Researcher: The target is phosphoribosylformylglycinamidine synthase subunit PurS, from an unclassified Candidatus Margulisiibacteriota bacterium.
Target sequence: MIFHVKVYVSIKESVLDPQGKTVNEALHHLGYPTVSKTRIGKYITFDIDSNSQLAAEAQIKEVCEKVLTNPIIETFTYDLSADA
Starting nanobody: QVKLQESGGGLVQPGGSLRLSCASSVPISSLKDMGWYRQAPGKQRELVAGIAKDGTTLYADSVKGRFTISRDDAKNTVFLQMNSLTTEDTAVYYCNAALAEGGRTQDYWGQGTQVTVSS

Modeller: Every structure and every binding outcome here is computed, not measured at the bench. Numbering simply runs along each chain, not by an antibody scheme.

Researcher: The first round changes three neighbours in the nanobody's CDR3: R104I + Q106W + D107Q. What do the old residues do?

Modeller: R104 lies against the target's Y8 and T77, Q106 rests on T77, and D107 forms a salt bridge with the target's K61. With all three replaced, the design is far less likely to bind, by the model, so the starting design remains the current lead. No reliable placement emerges for the new side chains. One plausible factor is charge: neither isoleucine nor glutamine can replace the lost charges, though the three mutations can't be separated.

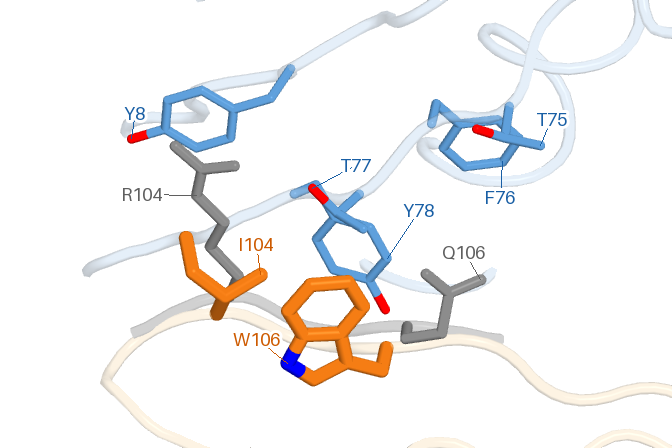
R104I and Q106W on the binder, with the old side chains gray, the new ones orange and the target's Y8, T75, F76, T77 and Y78 blue. Each close-up shows one of several predicted models, with close polar atoms joined by dashes; a bond that most other predictions lack is treated as absent in the text.

Researcher: Next comes T56S + Q106Y, one mutation in CDR2 and one in CDR3.

Modeller: T56 only grazes the target's L54, while Q106 lies on T77. Predicted affinity rises, and both mutations are carried forward in a new current lead. S56 still just grazes L54, and Y106 still covers T77. The binder's framework Y37 also picks up a hydrogen bond to the target's K61. Tyrosine's larger aromatic face may suit T77 better than glutamine did, but the pair was only tested together.

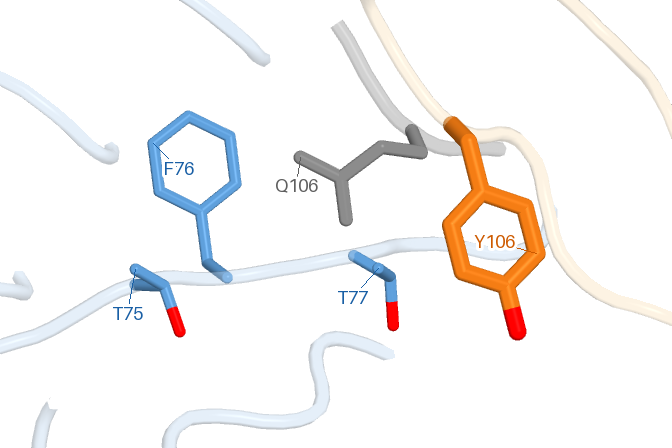
Q106Y on the binder, beside the target's T75, F76 and T77.

Researcher: Now D33Q + R104K. D33 is in CDR1, and it is an acid, isn't it?

Modeller: Yes, and it sits against the target's L54 with its negative charge close to another acid, E57. R104 covers the target's Y8 and T77. This pair scores below the current lead, which stays in place. Q33 now touches both L54 and E57, without the like charges, yet K104 keeps Y8 and loses T77. The smaller reach of lysine may outweigh any relief at position 33, though that is only an inference.

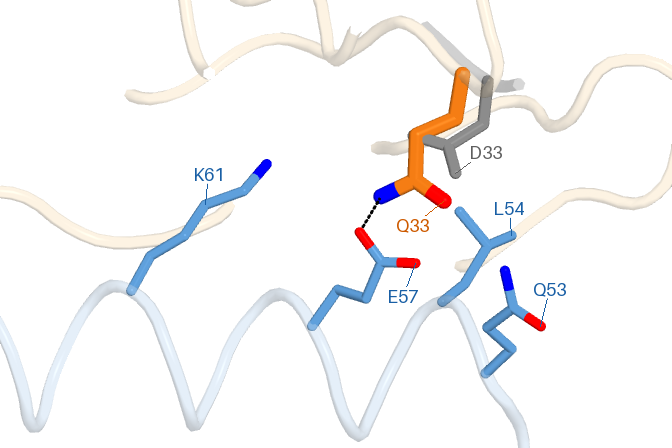
D33Q on the binder, near the target's Q53, L54, E57 and K61.

Researcher: What about G50A + G103K + T105G? That touches CDR2 once and CDR3 twice.

Modeller: The two glycines are only marginal neighbours of the target, G50 near L54 and G103 near D79. T105 does more: its backbone hydrogen-bonds with the backbone of the target's Y78, and it lies on that tyrosine. The triple mutant underperforms in silico by a wide margin, so the lead is unchanged. The model finds no dependable pose. Glycine at 105 has no side chain to cover Y78 and makes the loop more flexible, which could contribute.

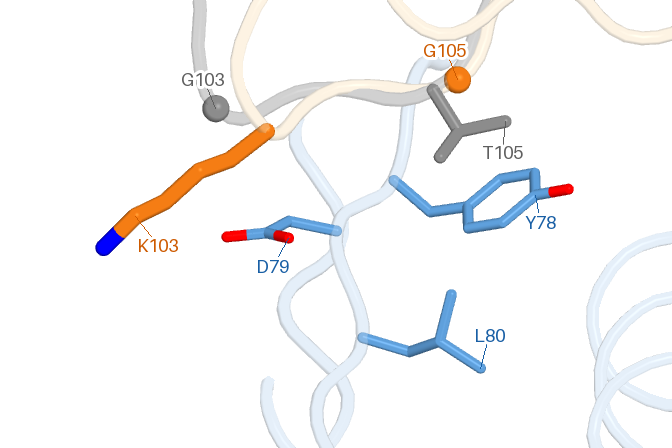
T105G and G103K on the binder, near the target's Y78, D79 and L80.

Researcher: Then L58I + N96K + D107Y, with L58 in CDR2 and the other two in CDR3.

Modeller: L58 nestles against the target's L54 and A55. N96 hydrogen-bonds to K61, and D107 both pairs with K61's charge and hydrogen-bonds to Y78. The new combination is predicted to bind much worse, and the current lead holds. Again there is no trustworthy pose to read contacts from. A likely contributor is charge: K96 brings a second positive group towards K61 just as the acid at 107 disappears.

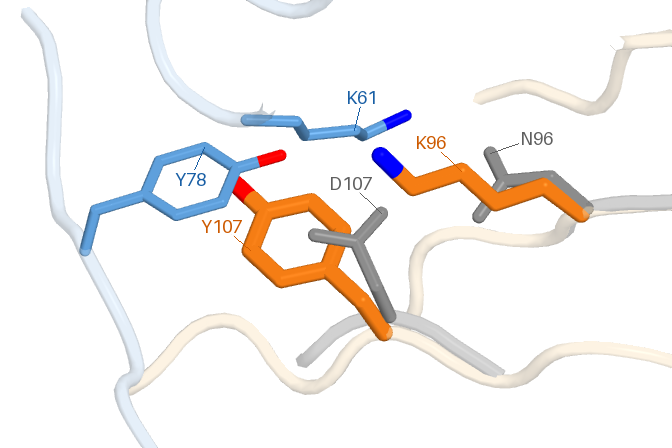
D107Y and N96K laid onto the earlier design's pose, near the target's K61 and Y78.

Researcher: Suppose the round is G50E + N96H + T105W instead.

Modeller: The starting points are familiar: G50 skirts L54, N96 hydrogen-bonds to K61, and T105 pairs with Y78 through its backbone while covering it. Predicted affinity drops steeply, so nothing is carried forward. The interface isn't confidently placed. Tryptophan is far bulkier than threonine and may not fit at 105, but the other two mutations could be just as responsible.

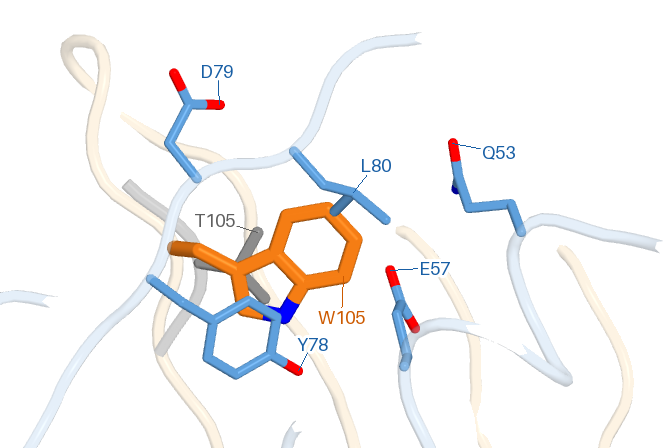
T105W laid onto the earlier design's pose, near the target's Q53, E57, Y78, D79 and L80.

Researcher: Here's a round that returns to position 33: D33N + G103T + D107L.

Modeller: D33 still lies on L54 with its charge uncomfortably near E57. G103 barely reaches D79. D107 holds K61 by a salt bridge and Y78 by a hydrogen bond. The triple mutant outperforms the lead in silico and replaces it, with all three mutations kept. N33 stays on L54 and now hydrogen-bonds to both E57 and K61; T103 hydrogen-bonds to D79; L107 covers K61, F76 and Y78. Removing the like charge at 33 probably helps, but no single mutation can claim the gain.

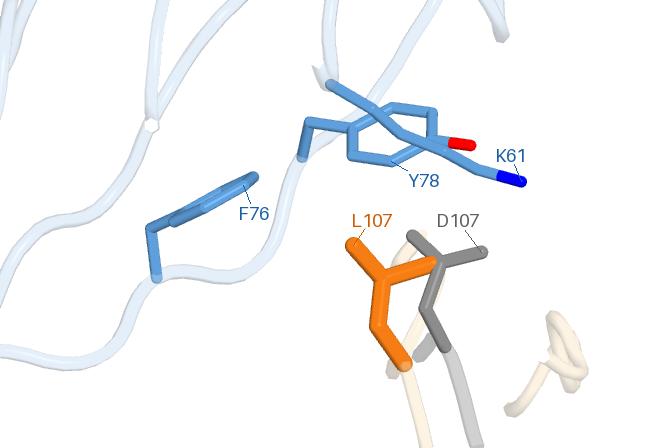
D107L on the binder, beside the target's K61, F76 and Y78.

Researcher: With T103 now in place, what does G50W + I51M + T103R do?

Modeller: G50 and I51, both in CDR2, make only slight contact with L54, whereas T103 hydrogen-bonds to D79. The outcome is a large predicted loss, and the lead stands. No pose is reliable enough to describe. Arginine's opposite charge might have seemed a match for D79, so size is the likelier problem, with tryptophan replacing the smallest residue of all.

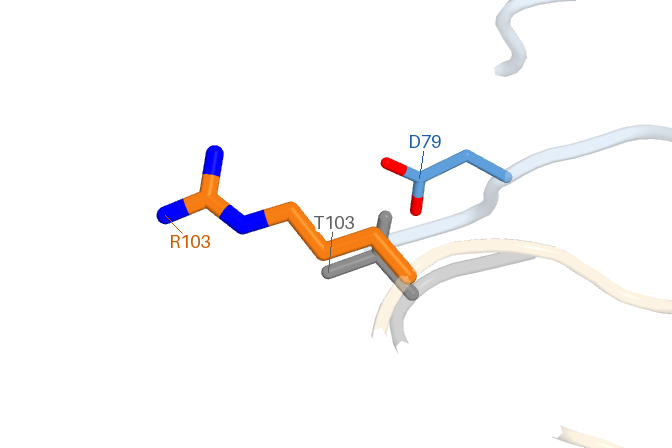
T103R laid onto the earlier design's pose, near the target's D79.

Researcher: And L58F + N96D? Phenylalanine is still greasy, and aspartate should like K61.

Modeller: Those are fair expectations, since L58 covers L54 and A55 and N96 hydrogen-bonds to K61. Even so, the double mutant is far less likely to bind, by the model, and is dropped. F58 keeps the same two neighbours, and D96 does form a salt bridge with K61. The listed contacts therefore don't explain the fall.

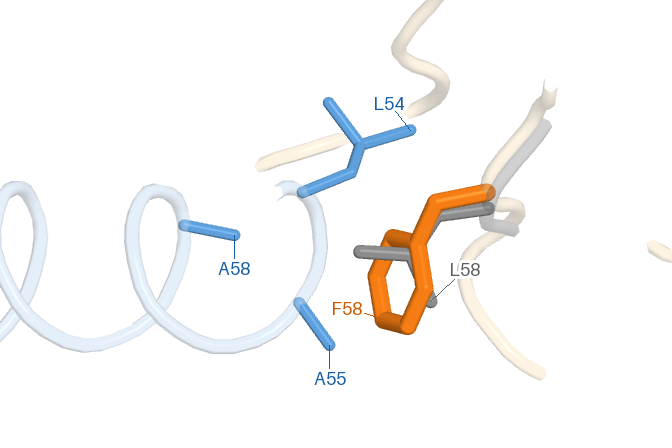
L58F on the binder, near the target's L54, A55 and A58.

Researcher: What happens with K32Y + T103G + L107N?

Modeller: In CDR1, K32 forms a salt bridge with the target's E57. T103 hydrogen-bonds to D79, and L107 covers K61, F76 and Y78. The change scores far below the current lead, which carries on. The nanobody shifts in its modelled pose: none of the three new residues keeps a steady contact, and R104 loses its hydrogen bond to T77. Swapping charge for a neutral ring at 32 and grease for a polar group at 107 probably loosens the fit.

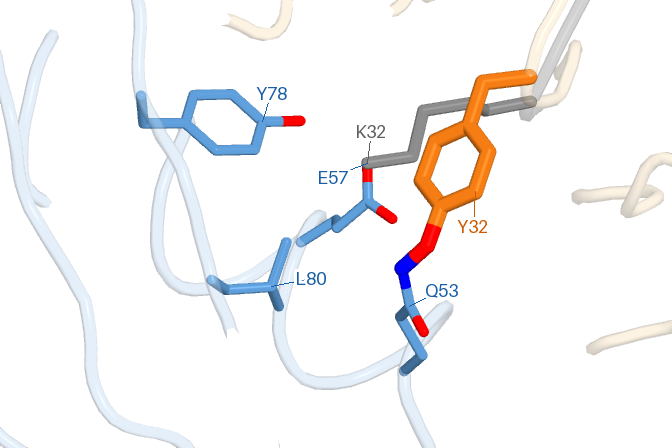
K32Y on the binder, near the target's Q53, E57, Y78 and L80.

Researcher: Let me ask about K32M + N33D + T105I.

Modeller: K32 pairs with E57, N33 hydrogen-bonds to E57 and K61 while resting on L54, and T105 holds Y78 through its backbone. Predicted affinity collapses, leaving the lead as it was. There is no confident placement. The charge balance around E57 offers a plausible reason: methionine removes a positive partner, and D33 brings back a negative neighbour.

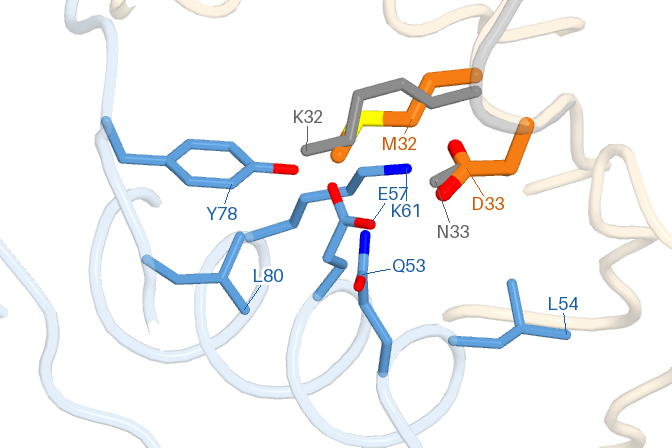
N33D and K32M laid onto the earlier design's pose, near the target's Q53, L54, E57, K61, Y78 and L80.

Researcher: G50W + T103R now appears without I51M. Does that change the picture?

Modeller: The old roles are the same: G50 next to L54, T103 hydrogen-bonded to D79. It is still predicted to bind much worse than the lead, which is retained. Once more the pose is unreliable. The comparison is useful, though: I51M isn't needed for the large loss, since these two mutations suffice. Bulk at 50 or 103 remains the likely cause, without showing which matters more.

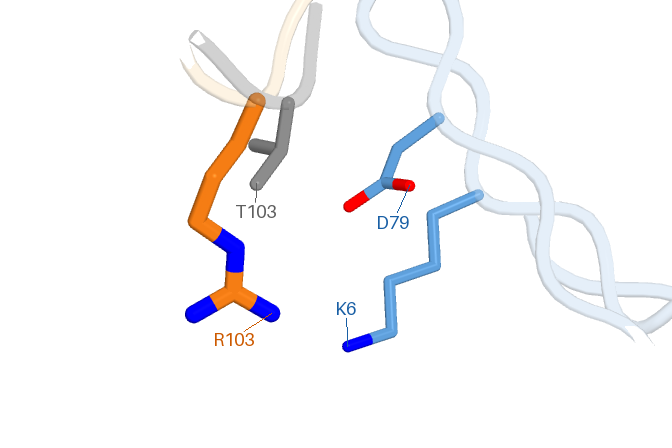
T103R laid onto the earlier design's pose, near the target's K6 and D79.

Researcher: How about two CDR3 mutations, T103I + L107Y?

Modeller: T103 contributes the hydrogen bond to D79, and L107 the greasy cover over K61, F76 and Y78. The pair underperforms badly in silico, so neither mutation is adopted. The model gives no dependable interface. Isoleucine's side chain can't hydrogen-bond to D79, which may account for part of the drop; the effect of Y107 can't be told apart.

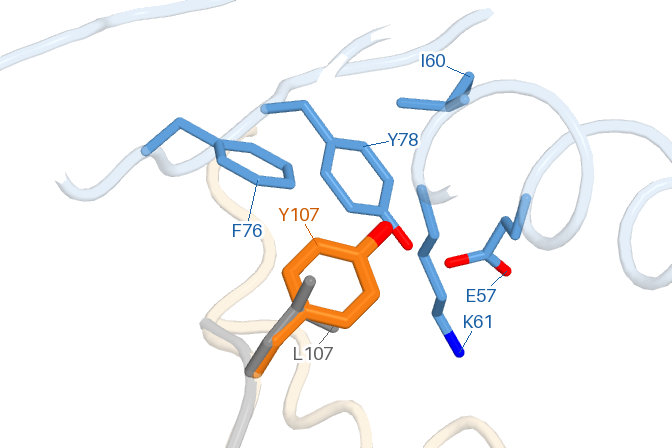
L107Y laid onto the earlier design's pose, near the target's E57, I60, K61, F76 and Y78.

Researcher: And N33R + R104E, which moves the positive charge from one loop to the other?

Modeller: N33 rests on L54 and hydrogen-bonds to E57 and K61. R104 covers Y8 and hydrogen-bonds to T77. Predicted affinity falls heavily, and the lead keeps its place. Neither new side chain is confidently positioned. R33 would put a positive charge near K61, and E104 a negative one near D79, so repulsion is a reasonable suspicion at both ends.

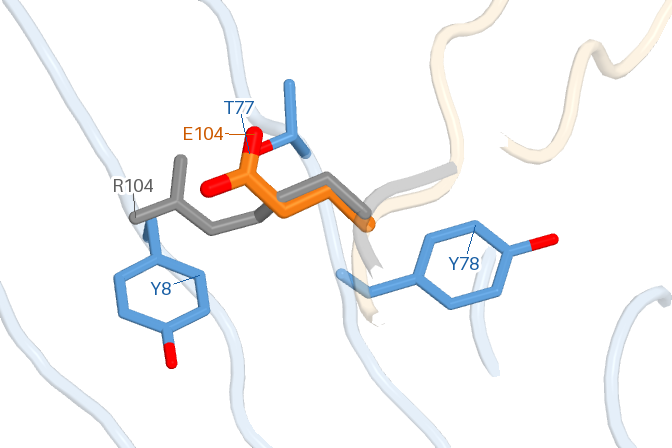
R104E laid onto the earlier design's pose, near the target's Y8, T77 and Y78.

Researcher: Consider G50W + N96D + Y106T.

Modeller: G50 is a marginal neighbour of L54, N96 hydrogen-bonds to K61, and Y106 lies on T77. The triple mutant is much less likely to bind, by the model, so it goes no further. This time the contacts are visible: W50 spreads over L54, E57, A58 and K61, D96 forms a salt bridge with K61, and T106 still meets T77. However, N33 loses its hydrogen bond to E57. The bulky W50 may disturb that neighbour, but the added contacts plainly don't translate into a better prediction.

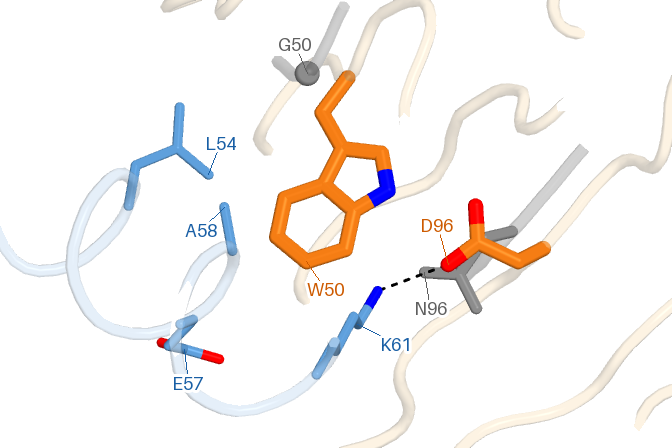
G50W and N96D on the binder, near the target's L54, E57, A58 and K61.

Researcher: What of G50S + L58F + Y106H, with a much smaller residue at 50?

Modeller: G50 and L58 sit by L54, with L58 also reaching A55, and Y106 covers T77. Predicted affinity again falls a long way, and the lead is kept. No reliable pose comes out. Histidine offers a smaller, more polar ring than tyrosine, which may weaken the cover over T77, though the three effects are tangled together.

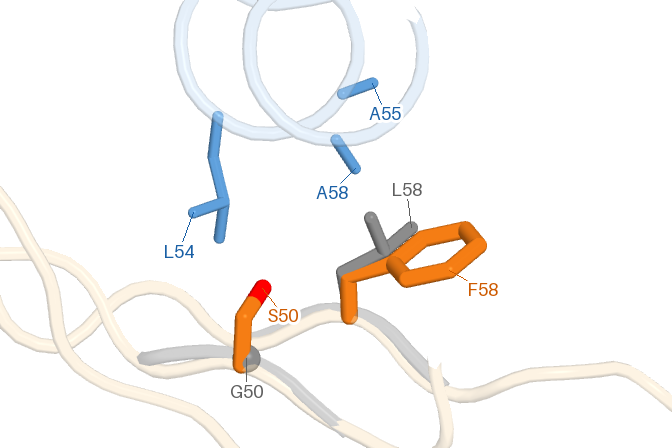
L58F and G50S laid onto the earlier design's pose, near the target's L54, A55 and A58.

Researcher: Now K32R + A52G + L99Y, one mutation in each CDR.

Modeller: K32 forms the salt bridge with E57, A52 in CDR2 lies on L54, and L99 in CDR3 has no steady contact with the target. The combination scores above the lead and takes over, with all three mutations kept. R32 preserves the salt bridge and also lies against E57. G52 merely grazes L54, and Y99 still has no steady contact. T105's side chain gains a hydrogen bond to the backbone of Y78. Arginine keeps the positive charge E57 favors, but the gain belongs to the set.

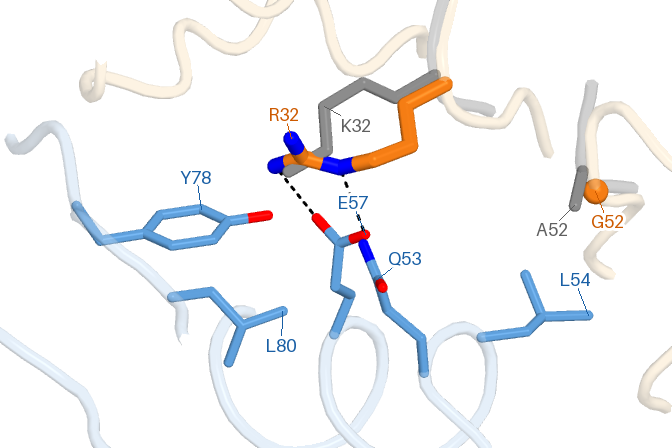
K32R and A52G on the binder, near the target's Q53, L54, E57, Y78 and L80.

Researcher: Which design comes out on top overall?

Modeller: This last lead does. It is predicted to bind far better than the starting design, though its modelled interface is only moderately confident. It carries K32R + D33N + A52G + T56S + L99Y + G103T + Q106Y + D107L.
Final nanobody: QVKLQESGGGLVQPGGSLRLSCASSVPISSLRNMGWYRQAPGKQRELVAGIGKDGSTLYADSVKGRFTISRDDAKNTVFLQMNSLTTEDTAVYYCNAAYAEGTRTYLYWGQGTQVTVSS

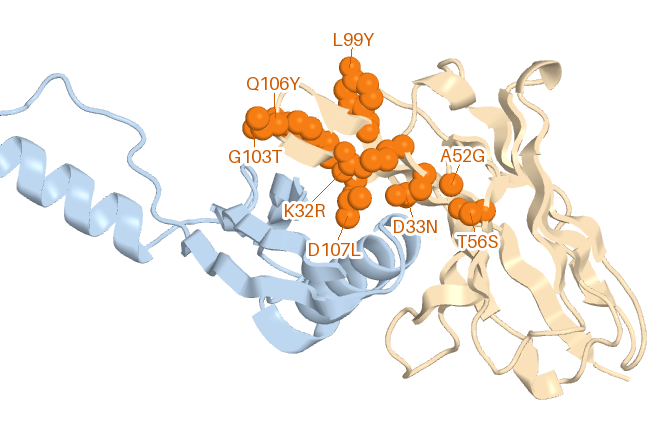
The whole final complex, with the target pale blue, the binder pale orange and the side chains that differ from the start as orange spheres.

Researcher: So what does this target want from a binder?

Modeller: The predictions favor a positive side chain at 32, facing the target's E57; lysine and arginine both serve, while tyrosine and methionine appear only in losing sets. At 33 they favor a small, neutral, polar asparagine between E57 and K61. Glutamine there did worse alongside R104K, so neutrality alone may not be enough.

In CDR3, keep N96 by K61: lysine, histidine and even aspartate all came with large losses. Threonine at 103 suits D79, and arginine at 104 suits the patch of Y8, T77, Y78 and D79. T105 should stay to hold Y78. An aromatic tyrosine at 106 covers T77, though tryptophan and histidine fared badly in their sets, so not every ring will do. Leucine at 107 fits over K61, F76 and Y78, where glutamine, asparagine and tyrosine did not pay off.

In CDR2, leave G50 and L58 alone. Every replacement tried at either came with a large predicted loss, even when contacts survived or grew. Most of these lessons come from mutations made together, so they are leanings, not proofs for single positions. Avoid bulk at 50, like charges near E57 or K61, and the assumption that more contacts mean stronger predicted binding.